The target is a glycosyltransferase from Halobacteria.

Target sequence: MDTRGFAERGDRPWSEREPGFVTIGRLARYKNVLDNVEIIDRVRERGHDVHLHLVGPGYDDEYAREVKRAASERDYVSVEGECSREELVEIVCRHRYGLHGKRHEHFGMAVAELVAGGTVPFVPDNGGQREIVGSDRLTYDTVPEAVERIDRVLSNPDTANDLRRDAAEIEREYGRDRFQREIRAVVADALA

Starting minibinder: SIEVYRELREALKEVLKKNPGNKELRQIYKAARVYLKENYGDEDDDDFDFDEDDDELDDDELLYLGGWVLDGAADLLDLIRSN

Here is the predicted structure of the unmutated complex.
């Protein structure tokens, strides 16, 4: 298990966690951060009182400024900025859900961190991240589908805790082998 | 052992020189480099620059990946040296 603090704090009880979503990573266009804001808007329109934390550096470019503007227009979206490792672990472990937007995730490290921190992450249905979350209920292809997936899980909270435990078990038992397999495959392909 | 880690970093650099457009391989090499620098103060020669803004991994992600790369260093070295 990852010893960078997630495993120790990932045991925080579900009932003690806030009903919020965490997005990890740079505020960059290829991460589809604005899609995550739209997803939360639409989930809230369905009556769910959830919030969103955007944790990662936002450089001085047009997209990062657009994300910050979108967040400033909403009291339920917080731009946390670049956080220390300890701060990131605490934010993740204090929340119930994760929301990831990058579609062509190869290694899926941010998704693995969300799982290790004990959240229920919703991720695009592609790349290695499907294997990390371990359930079709947590994958999506489009913003409307993400909203449907989230609405369904939020409406059945016992299901959410089961999905959290299942993903955490998969990551604990197979996460190391998955990362080693993917690393080895990249090197082997380059040698062929 | 840090000697094995250094050997892997150099071996990965050589494979990457033959595959300069391979983004994932570049991430693996950069991860090994960042991990050795941050945890051992060990830097390789600066005559080869792979630092590009479009690598799509931040320093924390590179450190995390680097831990897994070096955890498998002996196996990866065997793979490279067999080819």
């Amino acid at each position: 298990m990852d010893t960078r603090g997630f495993a120790e704090r990932g045991d925080r009880p579900w009932s003690e966690r806030e009903p919020g979503f965490v997005t990890i990573g740079r505020l960059a266009r290829y991460k589809n951060v604005l899609d995550n804001v739209e997803i939360i808007d639409r989930v809230r329109e369905r009556g769910h009182d959830v919030h969103l934390h955007l944790v990662g550096p936002g450089y001085d470019d047009e997209y990062a400024r657009e994300v910050k503007r979108a967040a400033s227009e909403r009291d339920y979206v917080s731009v946390e900025g670049e956080c220390s490792r300890e701060e990131l672990v605490e934010i993740v472990c204090r929340h119930r859900y994760g929301l990831h937007g990058k579609r062509h995730e190869h290694f899926g490290m941010a998704v693995a961190e969300l799982v290790a921190g004990g959240t229920v992450p919703f991720v695009p249905d592609n790349g290695g991240q499907r294997e990390i979350v371990g359930s079709d209920r947590l994958t999506y292809d489009t913003v409307p589908e993400a909203v449907e997936r989230i609405d369904r899980v939020l409406s059945n909270p016992d299901t959410a805790n089961d999905l959290r435990r299942d993903a955490a078990e998969i990551e604990r038992e197979y996460g190391r082998d998955r990362f080693q397999r993917e690393i080895r495959a990249v090197v082997a392909d380059a040698l062929a | 052992s840090i000697e094995v880690y250094r050997e892997l970093r150099e071996a990965l650099k050589e494979v990457l020189k033959k595959n300069p457009g391979n983004k994932e391989l570049r991430q693996i090499y950069k991860a090994a480099r960042v991990y050795l620098k941050e945890n051992y103060g060990d830097e390789d020669d600066d005559d080869f620059d792979f630092d590009e803004d479009d690598d799509e991994l931040d320093d924390d992600e590179l450190l995390y990946l680097g831990g897994w790369v070096l955890d498998g260093a002996a196996d990866l070295l065997d793979l490279i040296r067999s080819n």

All structures and binding effects here are computed rather than measured, so they may be mistaken.

Problem: Compared with the starting design, does the W68Y version have improved predicted binding?

Solution: Yes, it improves. Binder Tyr68 keeps tryptophan's contacts with target Arg176 and Phe179 but loses a backbone hydrogen bond to Gln180. The smaller ring may fit more comfortably. This design becomes the parent, the best so far and the base for further trials.

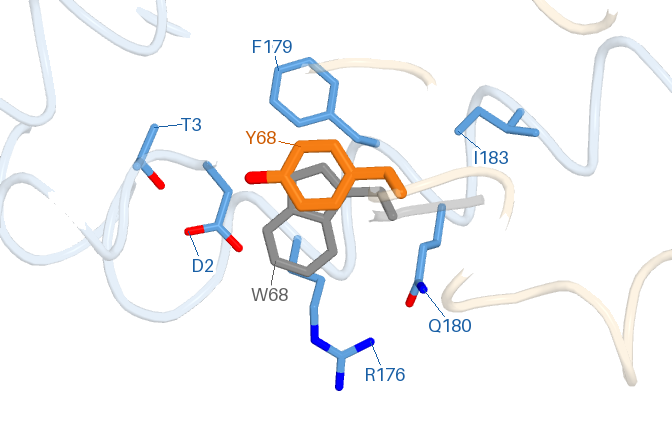
W68Y near target Arg176, Phe179 and Gln180, with the old side chain gray, the new one orange and target residues blue. Here and below, any dashes link polar atoms that lie close in one sampled model; the discussion ignores those that don't recur across predictions.

Problem: Would E24K be a step backward for predicted binding?

Solution: Yes, it worsens. In the binder's second helix, lysine meets target His106 and Val186 just as glutamate does, while binder Leu79 loses target Leu191. The site may disfavor positive charge, and the parent keeps Glu24.

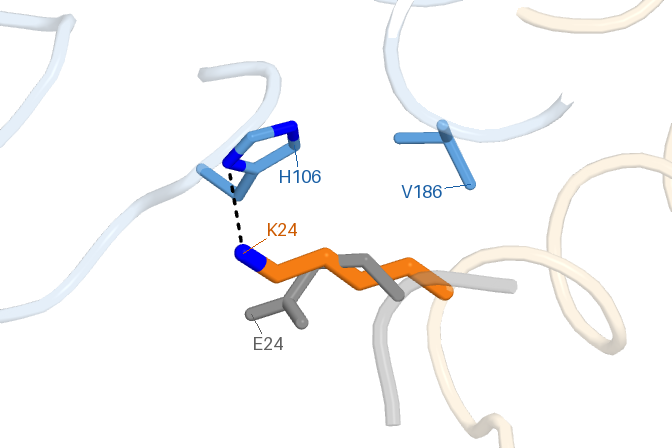
E24K beside target His106 and Val186.

Problem: Do Y35K and L76I together push predicted affinity up or down?

Solution: Neither direction, it seems. Binder position 35 loses a faint contact with target Met1, and position 76 keeps target Ile183 and Val187 but loses Arg184. A new salt bridge from binder Asp58 to target Arg26 may compensate. Neither mutation is kept.

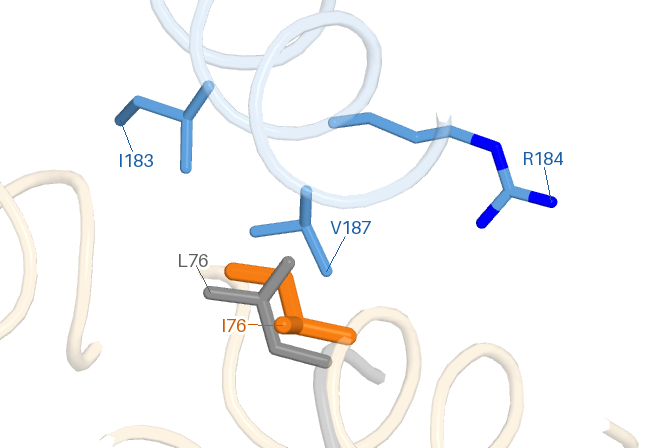
L76I near target Ile183, Arg184 and Val187.

Problem: What is the predicted binding consequence of Q27E?

Solution: Decline. Both side chains only graze target Phe107, so local contacts explain little. Elsewhere, binder Glu61 loses contact with target Met109. The parent keeps Gln27.

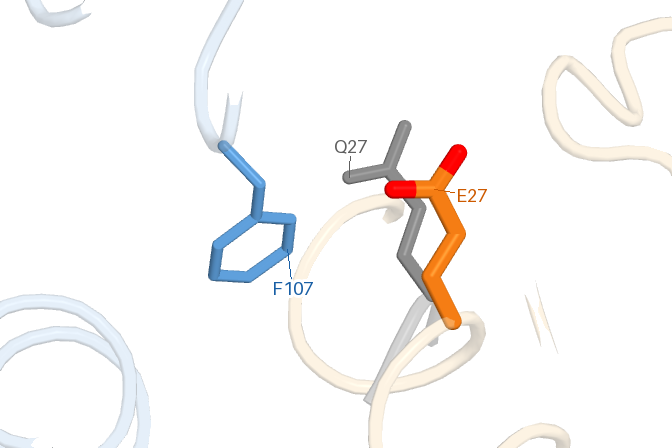
Q27E beside target Phe107.

Problem: Is modelled binding tighter or looser after L57Y?

Solution: Looser. In the binder's loop, Leu57 merely brushes target Tyr30 and Lys102, whereas tyrosine hydrogen-bonds to target Glu105 and rests against Phe107 and Met109. These added contacts do not explain the decline, and leucine stays.

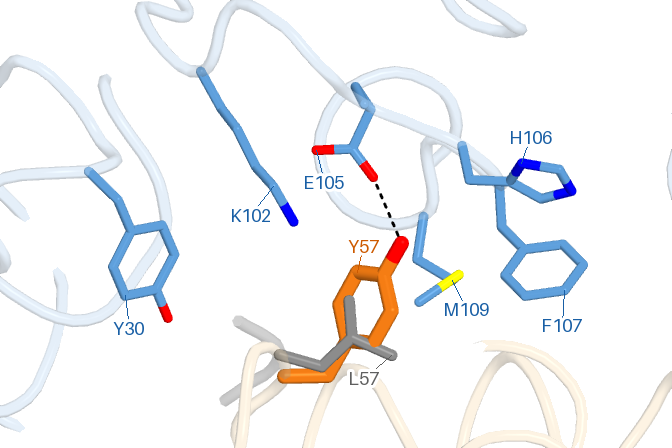
L57Y among target Tyr30, Lys102, Glu105, Phe107 and Met109.

Problem: Compared with the parent, do D58Q and L79E improve predicted binding?

Solution: No, it declines. Binder Gln58 trades aspartate's contacts with target Gly25, Arg26 and Lys31, the last a salt bridge, for Pro57. Binder Glu79 loses most of leucine's packing along target Arg184, Val187, Ala188 and Leu191, a largely nonpolar stretch. Either mutation could be responsible, and both are dropped.

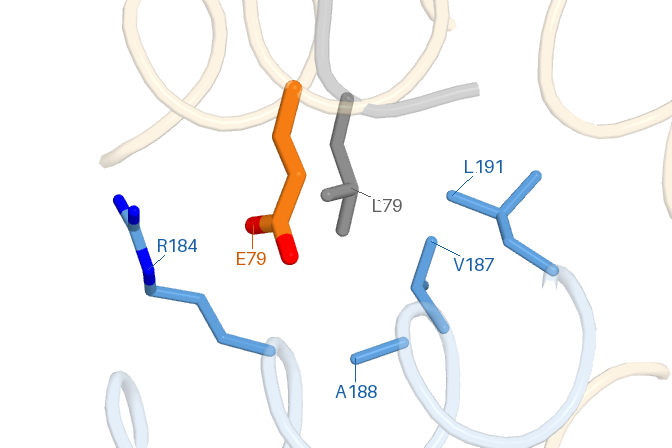
L79E near target Arg184, Val187, Ala188 and Leu191.

Problem: Would V15L with D60R be a step backward for this binder?

Solution: No, a predicted step forward. The binder's longer Leu15 reaches target Ala190 as well as Leu191. Binder Asp60 sits near the like-charged target Glu82, whereas arginine forms a salt bridge with target Glu113 and lies against Leu88. Packing, charge pairing or both may help. Both mutations join the parent.

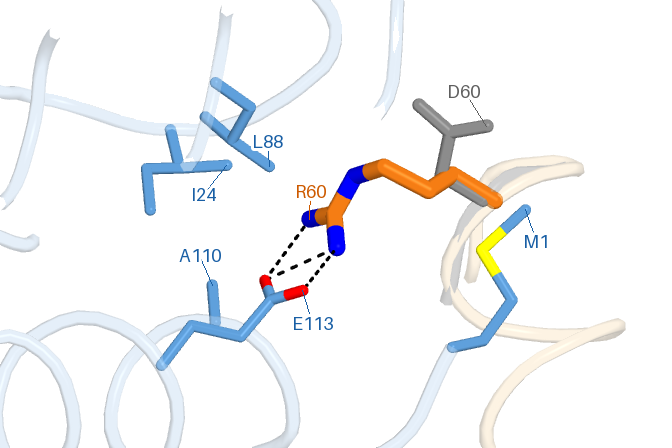
D60R near target Leu88 and Glu113.

Problem: Does L79P move expected affinity up or down?

Solution: Neither, apparently. Binder Leu79 lies along target Arg184, Val187, Ala188 and Leu191, while proline only skims Leu191. Binder Asp75 also loses its salt bridge to target Arg184. These losses leave the tie unexplained, though proline may be less disruptive this near the helix end. Leu79 stays in the parent.

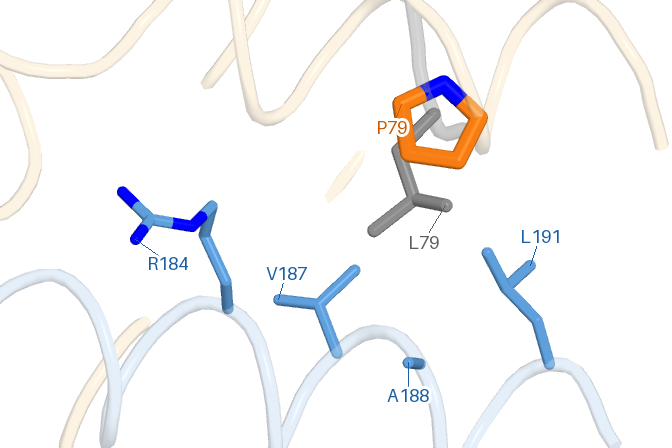
L79P beside target Arg184, Val187, Ala188 and Leu191.

Problem: What word sums up the predicted effect of D55Y with D58N?

Solution: Decline, and a large one. Binder Asp55 makes a backbone hydrogen bond to target Tyr30, and binder Asp58 lightly contacts target Gly25 and Arg26, but neither replacement holds a lasting contact. Binder Glu56 and Glu61 also lose their bonds to target Lys102 and Lys31, respectively. Removing both acids may unsettle the loop, and neither mutation is kept.

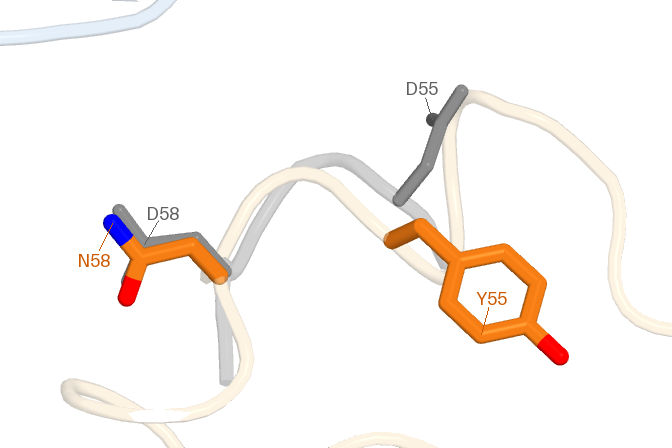
D55Y and D58N, with the old binder laid onto the new pose and no target residue close enough to draw.

Problem: Tighter or looser predicted binding after Y64E?

Solution: Neither, really. Binder Tyr64 touches target Met1, Asp2, Met109 and Glu113, while glutamate retains only Met109. The ring may be dispensable, or gains elsewhere, such as binder Tyr68 reaching target Met109, may offset its loss. The parent is unchanged.

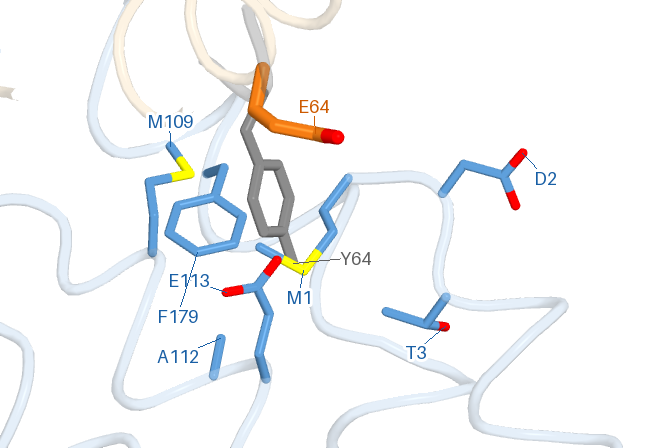
Y64E among target Met1, Asp2, Met109 and Glu113.

Problem: Does the D58V version improve on the parent's computed binding?

Solution: No, it declines. The faint contacts of binder position 58 shift from target Gly25 and Arg26 to Pro57 and Tyr59, and binder Glu56 loses its backbone hydrogen bond to target Lys102. This lone mutation suggests that aspartate helps position the loop near positive target residues. The parent keeps Asp58.

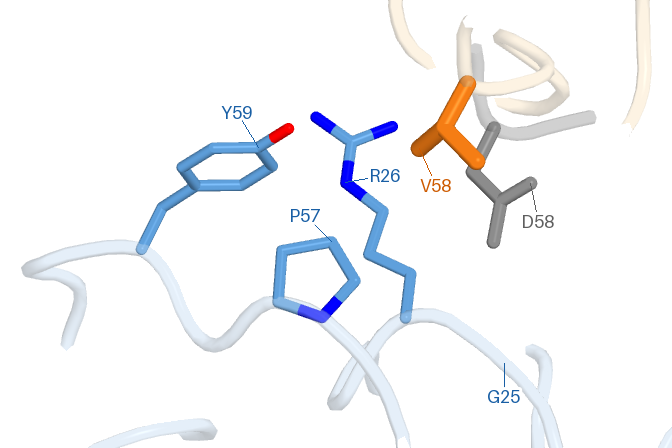
D58V near target Gly25, Arg26, Pro57 and Tyr59.

Problem: Would Y64M set the binder back?

Solution: No, it is a predicted step forward. Binder Met64 gives up target Met1 and Asp2 but keeps Met109 and Glu113, and binder Tyr68 gains target Met109. That gain also accompanies Y64E without a benefit, so methionine's flexible, nonpolar chain is the likelier reason. The mutation joins the parent.

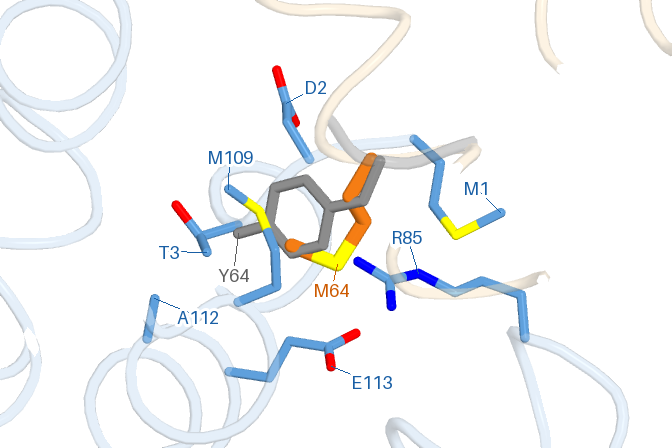
Y64M among target Met1, Asp2, Met109 and Glu113.

Problem: In your opinion, does E52D push modelled affinity up or down?

Solution: Neither direction, it seems. Binder Glu52 forms a salt bridge with target Arg26, while the shorter aspartate finds no stable partner. This loop bridge apparently adds little, but the parent keeps glutamate.

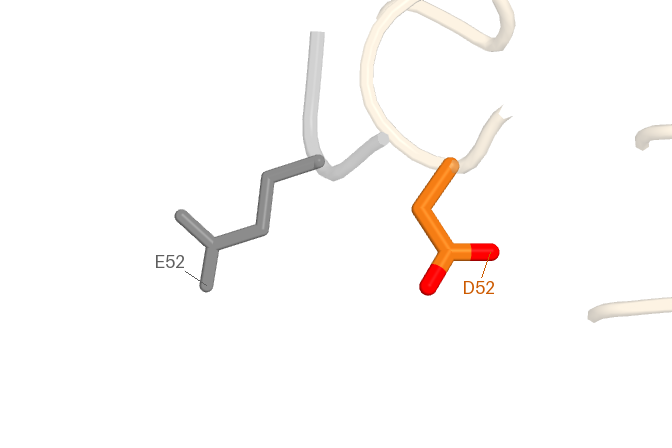
E52D, with the old binder overlaid on the new pose and no target residue near enough to draw.

Problem: What do I28K and L65A do to predicted binding?

Solution: Decline, by a wide margin. Binder Lys28 keeps isoleucine's contacts with target Phe107, Ile183 and Val186, but brings a charge to that nonpolar patch. Binder Ala65 retains target Phe107 while losing Met109 and Ile183. Buried charge and lost packing are both plausible costs that this trial cannot separate. Both mutations are dropped.

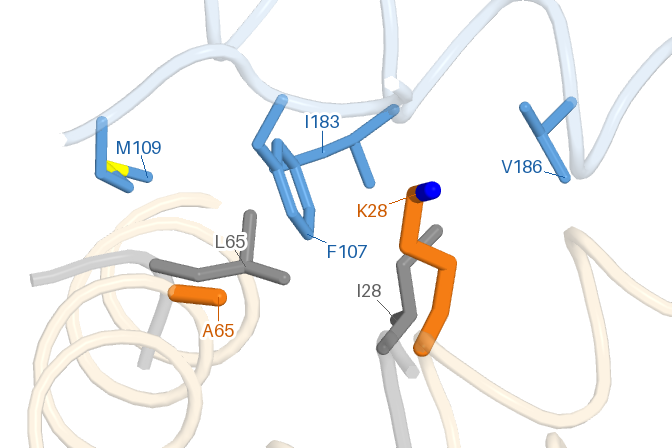
I28K and L65A near target Phe107, Met109, Ile183 and Val186.

Problem: Is binding expected to be tighter or looser after E24G with D58N?

Solution: Much looser. Lacking a side chain, binder Gly24 scarcely reaches target His106 and Val186, and glycine may also weaken its helix. Binder Asn58 loses aspartate's hydrogen bond to the backbone of target Arg26. Other mutations at each position fare poorly alone, so both may contribute. The parent stands.

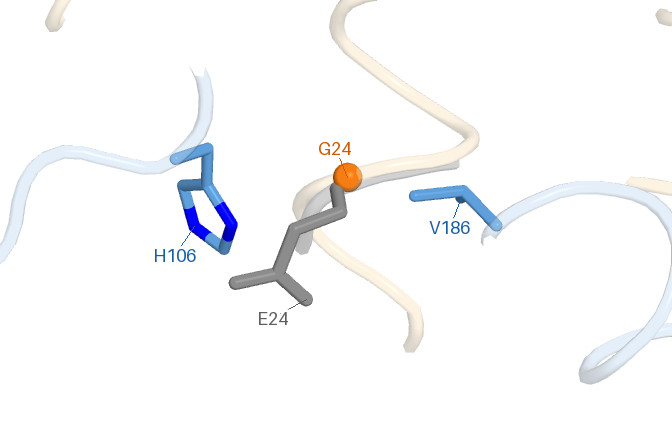
E24G beside target His106 and Val186.

Problem: Against the parent, does the version with N22S and E61R have improved predicted binding?

Solution: No, it declines sharply. Binder Ser22 loses slight contacts with target Val186 and Ala190. Binder Arg61 swaps glutamate's salt bridge with target Lys31 for one with Glu113, and the binder's loop loses contacts with target Arg26, Tyr30 and Lys102. The charge reversal may displace the loop, though its effect is not isolated. Neither mutation is kept.

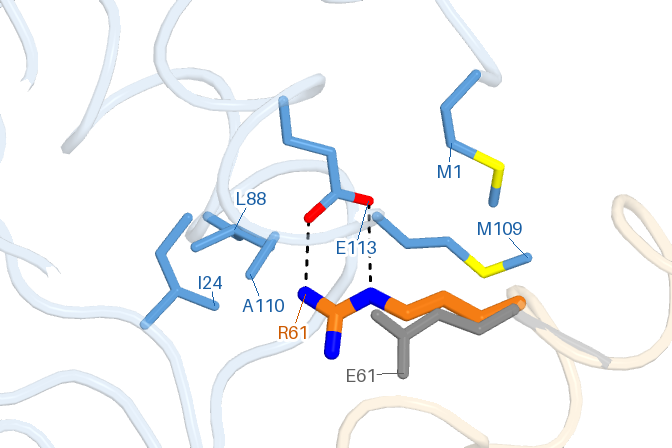
E61R near target Met1, Met109 and Glu113, with the old binder laid onto the new pose.

Problem: Would N19W be a step backward in predicted binding?

Solution: No, more like standing still. Like asparagine, binder Trp19 rests against target Ala190 and hydrogen-bonds to its backbone. The large ring finds no additional partner, and the parent keeps Asn19.

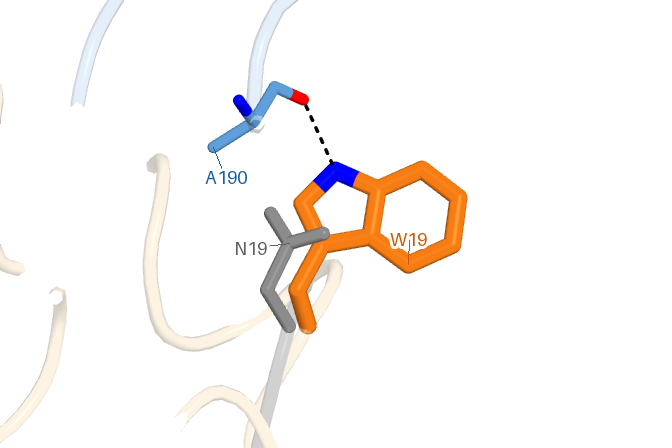
N19W beside target Ala190.

The best design overall carries V15L, D60R, Y64M and W68Y. It is predicted to bind far better than the start, with a confidently modelled interface.

Final sequence: SIEVYRELREALKELLKKNPGNKELRQIYKAARVYLKENYGDEDDDDFDFDEDDDELDDRELLMLGGYVLDGAADLLDLIRSN

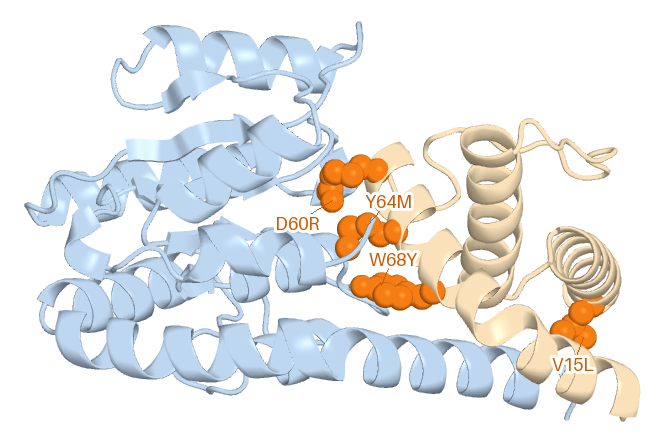
The final complex, with the target pale blue, the binder pale orange and side chains that differ from the start as orange spheres.

The predictions favor a nonpolar core, with binder Ile28 and Leu65 covering target Phe107, Met109, Ile183 and Val186. Beside it, they prefer methionine at binder position 64 and tyrosine over tryptophan at 68. Binder Leu15, Leu76 and Leu79 extend the packing toward target Val187 and Leu191, although positions 76 and 79 tolerate some change.

Around that core, the predictions favor specific charges on the binder: Glu24 near target His106, Asp58 near target Arg26, Glu61 paired with target Lys31, and Arg60 paired with target Glu113, though the benefit of D60R is seen only together with V15L. They argue against replacing binder Glu24 or Asp58, or introducing Glu27 or Tyr57. Paired mutations also caution against charging or shrinking the core and against reversing the charge at binder position 61.